# Mutating a nanobody against a Pogseptimavirus tail protein

The surface our nanobody covers on this Pogseptimavirus tail protein has three parts: an exposed strand edge where charged and hydrophobic side chains alternate, a strand near the C-terminus, and a short helix and loop near the N-terminus.

The target sequence: MSVLDQKTYDIILEEGADFGLRLRLKETELQCTQHPVTGNDENCVEVETPINLTYQEFTGSIADSLEDSATDIGSFTFQKTDAVNGVVDMSLGRAEVTAMLPYAQPTRDKYSPRIRFLGYYDVLVRDTQSDVVTRIMQGKVYFSDGVV

The starting nanobody: QVQLVESGGGLVQAGGSLRLSCAASGRTDGIYGTGWFRQAQGKEREFVATIDWISGSTYYTNSVKGRFTISRDDATNTVYLQMNSLKPEDTAIYYCAALRYMPNRSLGEIEIEIYWGQGTQVTVSS

Predicted structure:
């Protein structure tokens, strides 16, 4: 199962510190012209467009497993700091980080004994107009012990 | 440059089956398929099916549960949608989508890119 970790974004929370991660969402489309004789696509270019987040609501949770019976450990806060241009900030305050400490377990995923496994997280986006929910981000969450 | 190519669409009678495939070509490092979306004429693009890249768990919109199956072949970077018991309301352009994560540690940011394919038409006649 370790091969699956290569396609995720893992988070390390630091004891005593706030956590912040800025998400920039965009979509990319290949735009081509048609050959006037064959009708085949040619002269293709990538067009990137920021995703307008005005009607998109974000939730993100940390749990101890990927199963339905998992224990909830906590939730991220999201602020759409530039919704029209696809920017949303994902955060945890240091009080929330500290409250998660009892869930941290020793792990062999990292070679440092100060780094423990906390759980799995995902980020879901709900389109408030259609009520469609999409998972856009997931990974493991680790906890790093502070020295202060 | 990344190109997503859908195939397998077409015209089929109600009750029939189609298998869509989506292959990624070009610079495919860090790119993987997340699922299928569809857009019927005059409607917004809607979610159909997704596969969790870590757990392999699948998720479906309610109208397709039990009829559609999403799968992925990591060796070929190909995402499939098996569509059985097709209904006229399944008529739409079907798009595959892929995600790429582009972290920038020095800025405390991550770019999340959704790549869309060009779409393949599925038409289900009654």

All structures and effects here are computed predictions, and real binding may differ. Numbering runs sequentially along each chain, without an antibody scheme. We begin with the binder's CDR3 paired, backbone to backbone, with target residues Arg22 to Thr28. Each variant is made from and compared with the parent, the best design so far.

Variant 1. I110F and I114M, in CDR3, are predicted to diminish binding sharply. In the parent, Ile110 nestles among target Tyr9, Leu21, Leu23 and Met137, while Ile114 meets target Glu27 and Ile51. The variant cannot be placed reliably. Phenylalanine may overfill its pocket, although methionine could share the blame.

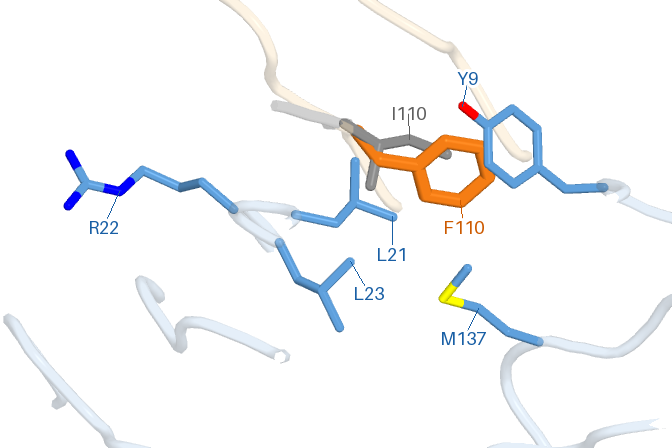
I110F near target Tyr9, Leu21 and Leu23, with the old side chain gray, the new one orange and target residues blue. In every panel, a dashed line is a polar contact in that particular model; some don't hold up in repeat predictions, and the text doesn't count them.

Variant 2. With L99F, P103H and I112V in CDR3, the design scores far below the parent. Leu99 originally touches target Ile136, Pro103 target Tyr9, and Ile112 target Leu25 and Met137. No convincing complex emerges, so we cannot tell which hydrophobic contact matters most.

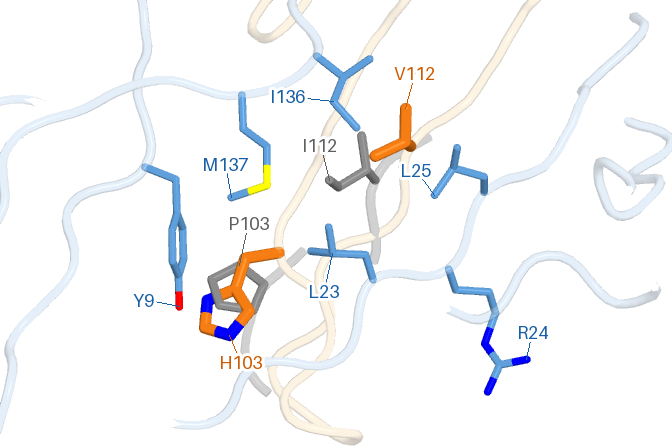
I112V and P103H beside target Tyr9, Leu25 and Met137.

Variant 3. I54L in CDR2, with Y101M and I114L in CDR3, is predicted to boost binding and gives our new parent. Met101 gives up tyrosine's hydrogen bond to the target Ile136 backbone but touches target Tyr9 as well as Met137, perhaps because a flexible chain fits better. Leu54 trades target Thr8 for Val3, and Leu114 preserves the old contacts. The credit belongs to the set.

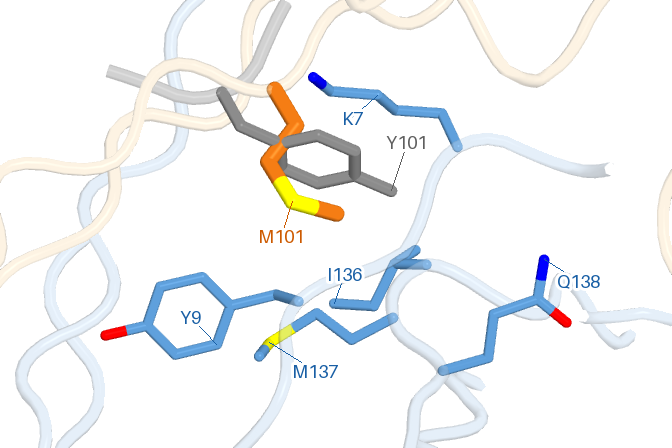
Y101M among target Tyr9, Ile136 and Met137.

Variant 4. D52L and L54A, in CDR2, yield a nanobody predicted to bind more weakly. Asp52's salt bridge to target Arg135 disappears, and Ala54 only grazes the surface where leucine rested on target Val3 and Gln138. Either loss could explain this.

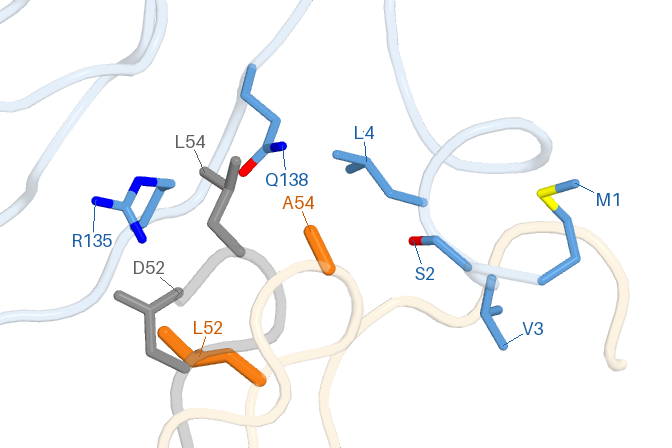
L54A and D52L near target Val3, Arg135 and Gln138.

Variant 5. L54I, M101L and E109R together score far below the parent, with no dependable binding arrangement. In CDR3, Glu109 had formed a salt bridge with target Arg24, beside Arg22. Another arginine there plausibly brings repulsion, though its effect is not isolated.

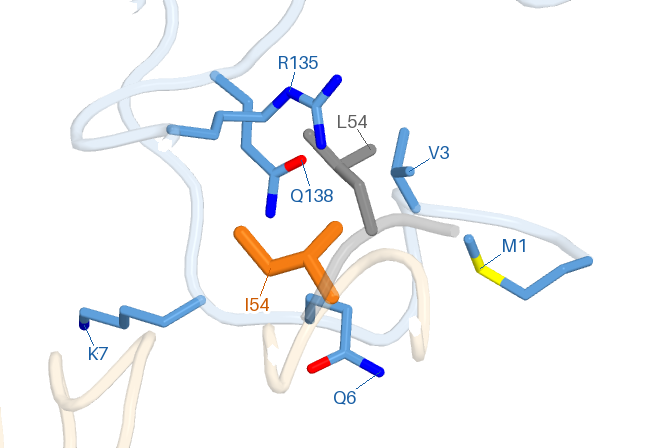
L54I near target Val3 and Gln138, with the variant laid onto the earlier design's pose.

Variant 6. For I112T with L114I, predicted binding diminishes greatly, and placement becomes uncertain. Ile112 had covered target Leu25, Ile136 and Met137. Since the starting design accommodates Ile114, the likelier cause is polar threonine in this oily patch.

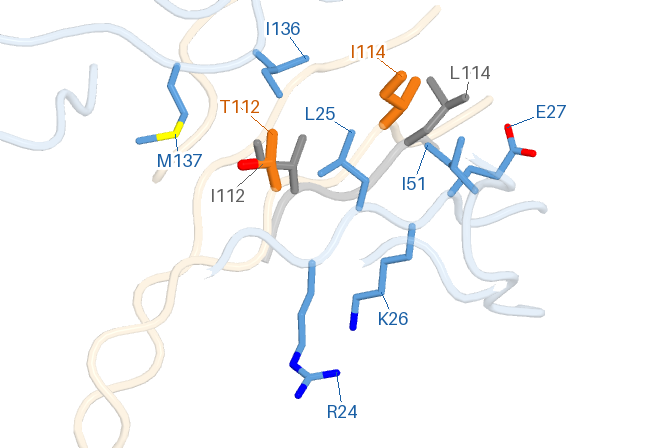
I112T and L114I beside target Leu25, Glu27, Ile51 and Met137.

Variant 7. L54M, R105I and L114I score below the parent. CDR3's Arg105 had lain against target Tyr9 and hydrogen-bonded to the Asp10 backbone; isoleucine does neither. Met54 shifts to target Gln6 and Thr8, and Ile114 keeps the strand pairing but loses target Glu27. Several losses may add up.

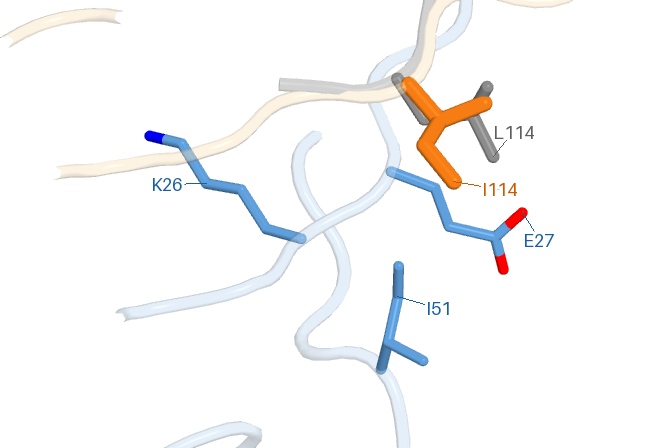
L114I with target Lys26, Glu27 and Ile51.

Variant 8. D52W, L54F and G108V are predicted to diminish binding. The CDR2 aromatics reach more of the target, including Thr134, Leu66 and Tyr120, and Val108 in CDR3 retains the backbone bond to target Arg22. Apparently the added packing does not repay losses such as the salt bridge to target Arg135.

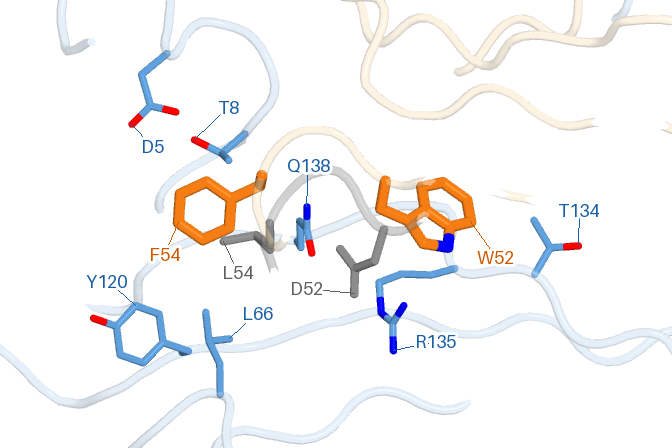
L54F and D52W near target Leu66, Tyr120 and Arg135, with the old binder laid onto the new pose.

Variant 9. Carrying Y59I in CDR2, plus R105K and L114P, the nanobody is predicted to bind far more weakly. Leu114's backbone bonds to target Lys26 and Thr28 vanish and the binder shifts, probably because proline lacks an amide hydrogen and distorts strands. Lys105 merely brushes target Tyr9, while position 59 stays peripheral.

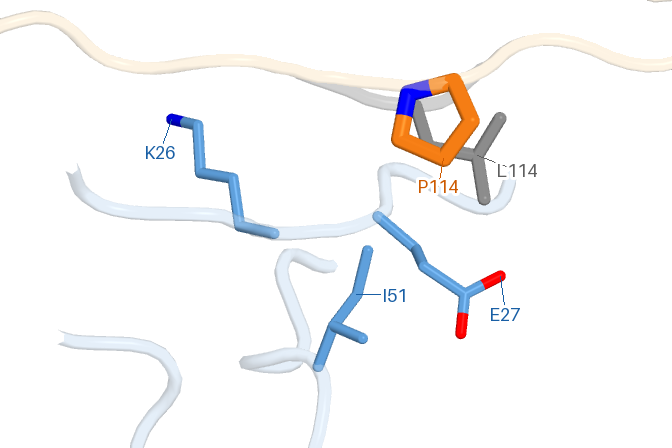
L114P against target Lys26, Glu27 and Ile51.

Variant 10. The combination Y59F, M101R and R105K scores below the parent. Arg101 hydrogen-bonds to the target Thr8 backbone but leaves Met137, and neither Phe59 nor Lys105 holds a lasting contact. Binder Pro103 also leaves target Tyr9, so poorer coverage of that ring may contribute.

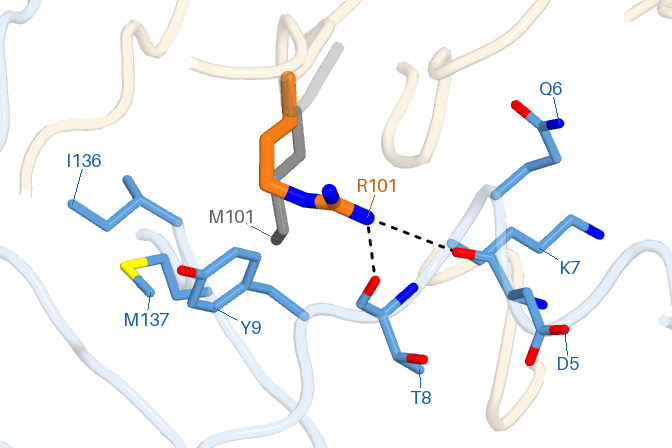
M101R near target Thr8, Tyr9 and Met137.

Variant 11. With D52E, G108R and I110V, the design is predicted to bind more tightly and becomes the parent. The longer Glu52 keeps the salt bridge to target Arg135 and adds packing against it. Arg108 preserves the backbone bond to target Arg22, and Val110 retains all of isoleucine's partners. Glutamate's reach may help, but no mutation is tested alone.

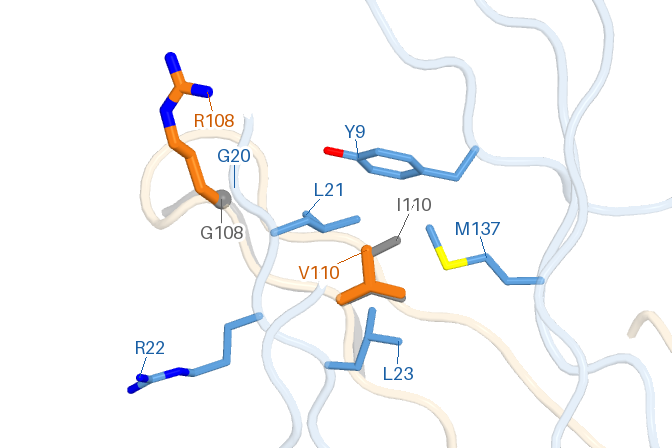
I110V and G108R beside target Tyr9, Leu21, Arg22 and Leu23.

Variant 12. R105Y and L107K, in CDR3, leave predicted binding essentially unchanged, so the parent stays. Tyr105 loses arginine's hydrogen bonds but still leans on target Tyr9, suggesting that this packing can suffice. Position 107 has no stable partner either way.

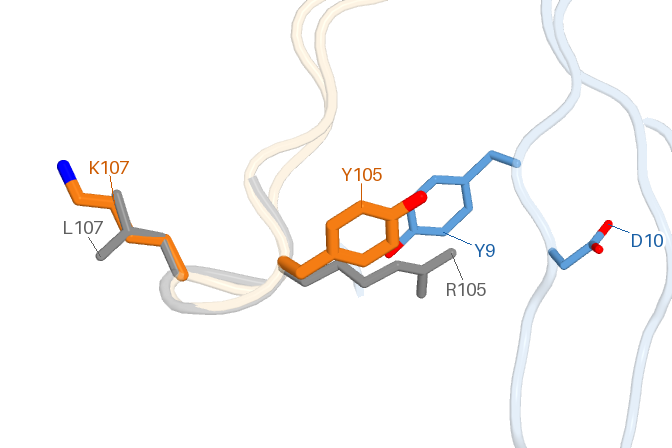
R105Y and L107K with target Tyr9 and Asp10.

Variant 13. G30K in CDR1, with R108N and V110P, scores far below the parent. Binder positions 108 and 110 both lose their backbone bonds to target Arg22, and Pro110 leaves target Met137. Proline probably frays this end of the paired strand. Position 30 remains unengaged.

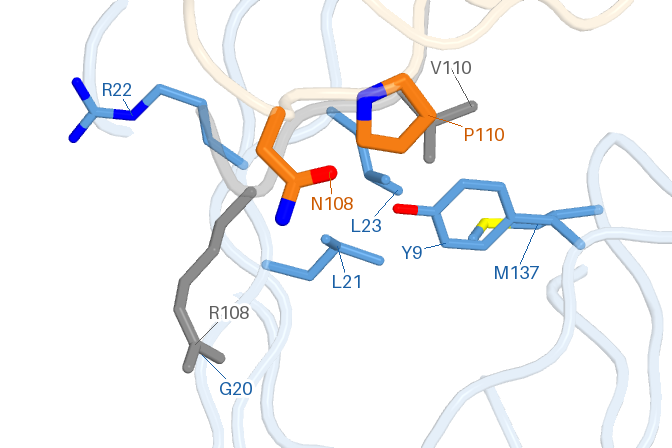
V110P and R108N near target Leu21, Arg22 and Met137.

Variant 14. Predicted binding diminishes with L54I, P103M and Y115W. Ile54 meets target Gln6, Met103 stays on target Tyr9, and Trp115, ending CDR3, touches target Glu46 as well as Thr28. These contacts do not explain the decline; losses elsewhere might, including binder Arg105's bond to target Asp10.

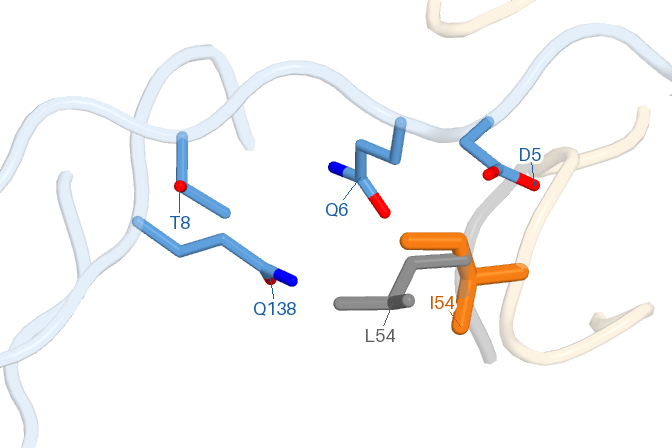
L54I among target Gln6, Thr8 and Gln138.

Variant 15. L99D, P103I and L114D are predicted to diminish binding severely, leaving no trustworthy complex. Leu99 had skimmed target Ile136, Pro103 had met target Tyr9, and Leu114 had sat beside target Glu27. Burying aspartates is probably costly, especially near another acid.

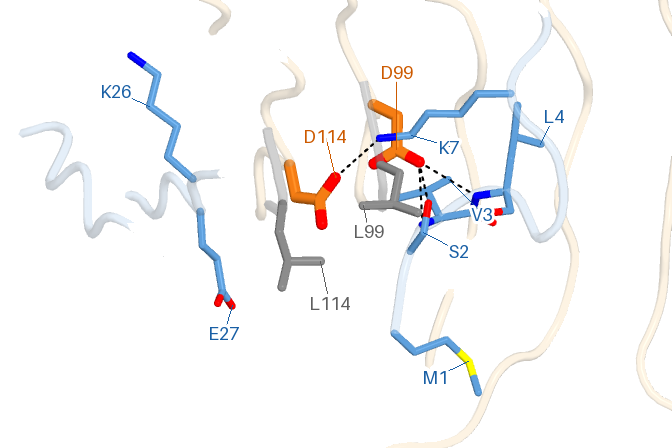
L114D and L99D with target Lys7, Lys26 and Glu27.

Variant 16. Y32I and G33S, in CDR1, score far above the parent and are carried forward. Ile32 loses tyrosine's hydrogen bond to the target Ile136 backbone but packs against both Ile136 and Lys7, while binder Ile31 gains a backbone hydrogen bond to that lysine. The loop seems to settle more snugly. Ser33 makes no persistent contact but might help shape it.

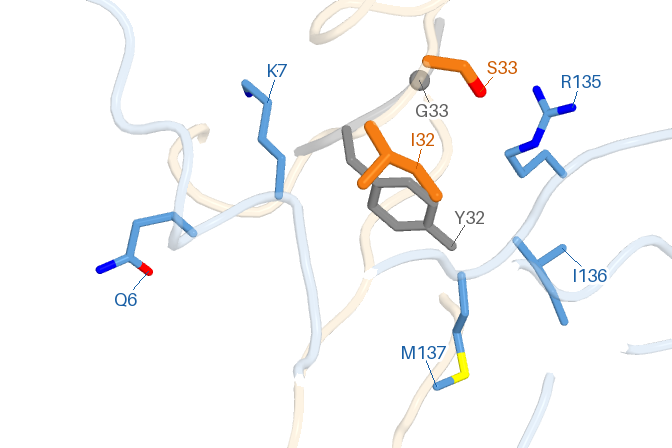
Y32I and G33S near target Lys7 and Ile136.

Variant 17. With L99F and E113K in CDR3, the design is predicted to bind much more weakly. Lys113 forms a salt bridge with target Glu48 in place of glutamate's with target Lys26. Phe99 touches target Thr134 as well as Ile136, but binder Ile32, Arg105 and Val110 each lose packing. The ring may displace its neighbors, although the charge reversal could also matter.

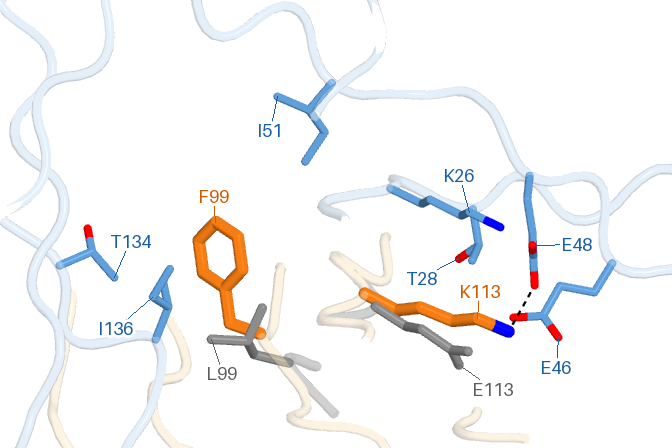
E113K and L99F beside target Lys26, Glu48, Thr134 and Ile136.

Variant 18. M101Y, P103F and R105E score below the parent. Tyr101 adds hydrogen bonds to the target backbone from Lys7 to Tyr9, and Phe103 stays on target Tyr9. However, Glu105 disengages, perhaps repelled by target Asp10, and CDR1 loses its hold on target Gln6 and Lys7.

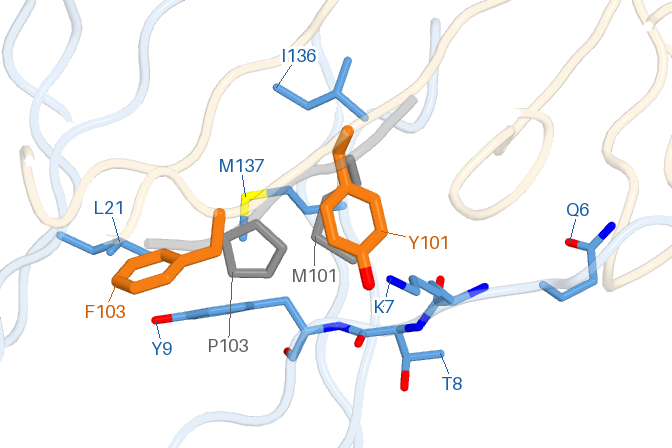
M101Y and P103F among target Lys7, Thr8 and Tyr9.

The best design overall is variant 16, which carries Y32I, G33S, D52E, I54L, Y101M, G108R, I110V and I114L. It scores far above the start, with a confidently predicted interface.

Its sequence: QVQLVESGGGLVQAGGSLRLSCAASGRTDGIISTGWFRQAQGKEREFVATIEWLSGSTYYTNSVKGRFTISRDDATNTVYLQMNSLKPEDTAIYYCAALRMMPNRSLREVEIELYWGQGTQVTVSS

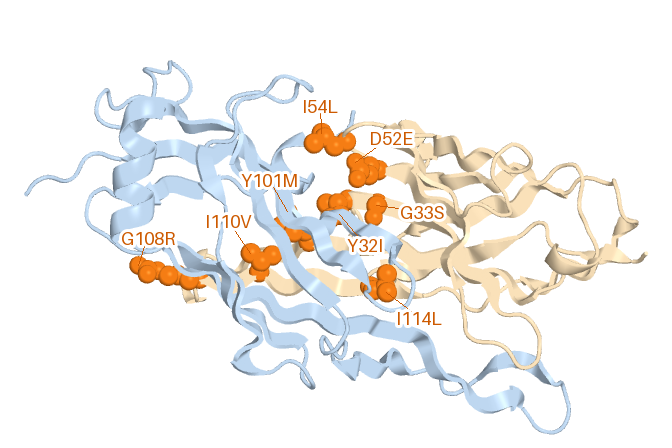
The final complex, with the target pale blue, the binder pale orange and side chains that differ from the start as orange spheres.

So what does this target want? The predictions favor an unbroken CDR3 strand, binder residues 108 to 114, paired with target Arg22 to Thr28. Moderately sized aliphatic side chains suit binder positions 110, 112 and 114, while glutamates at 109, 111 and 113 complement target Arg24 and Lys26.

Around that strand, they favor binder Ile32 and Leu99 against target Ile136, an acid at 52 facing target Arg135, and leucine at 54. Target Tyr9 is best covered by binder Met101, Pro103 and either arginine or tyrosine at 105.

Because mutations came in groups, the warnings are inferences: avoid proline in the paired strand, polar residues at 112 or 114, phenylalanine at 99 or 110, and positive charge at 109 or 113. Extra contacts are no guarantee of tighter predicted binding when they come at the expense of existing ones.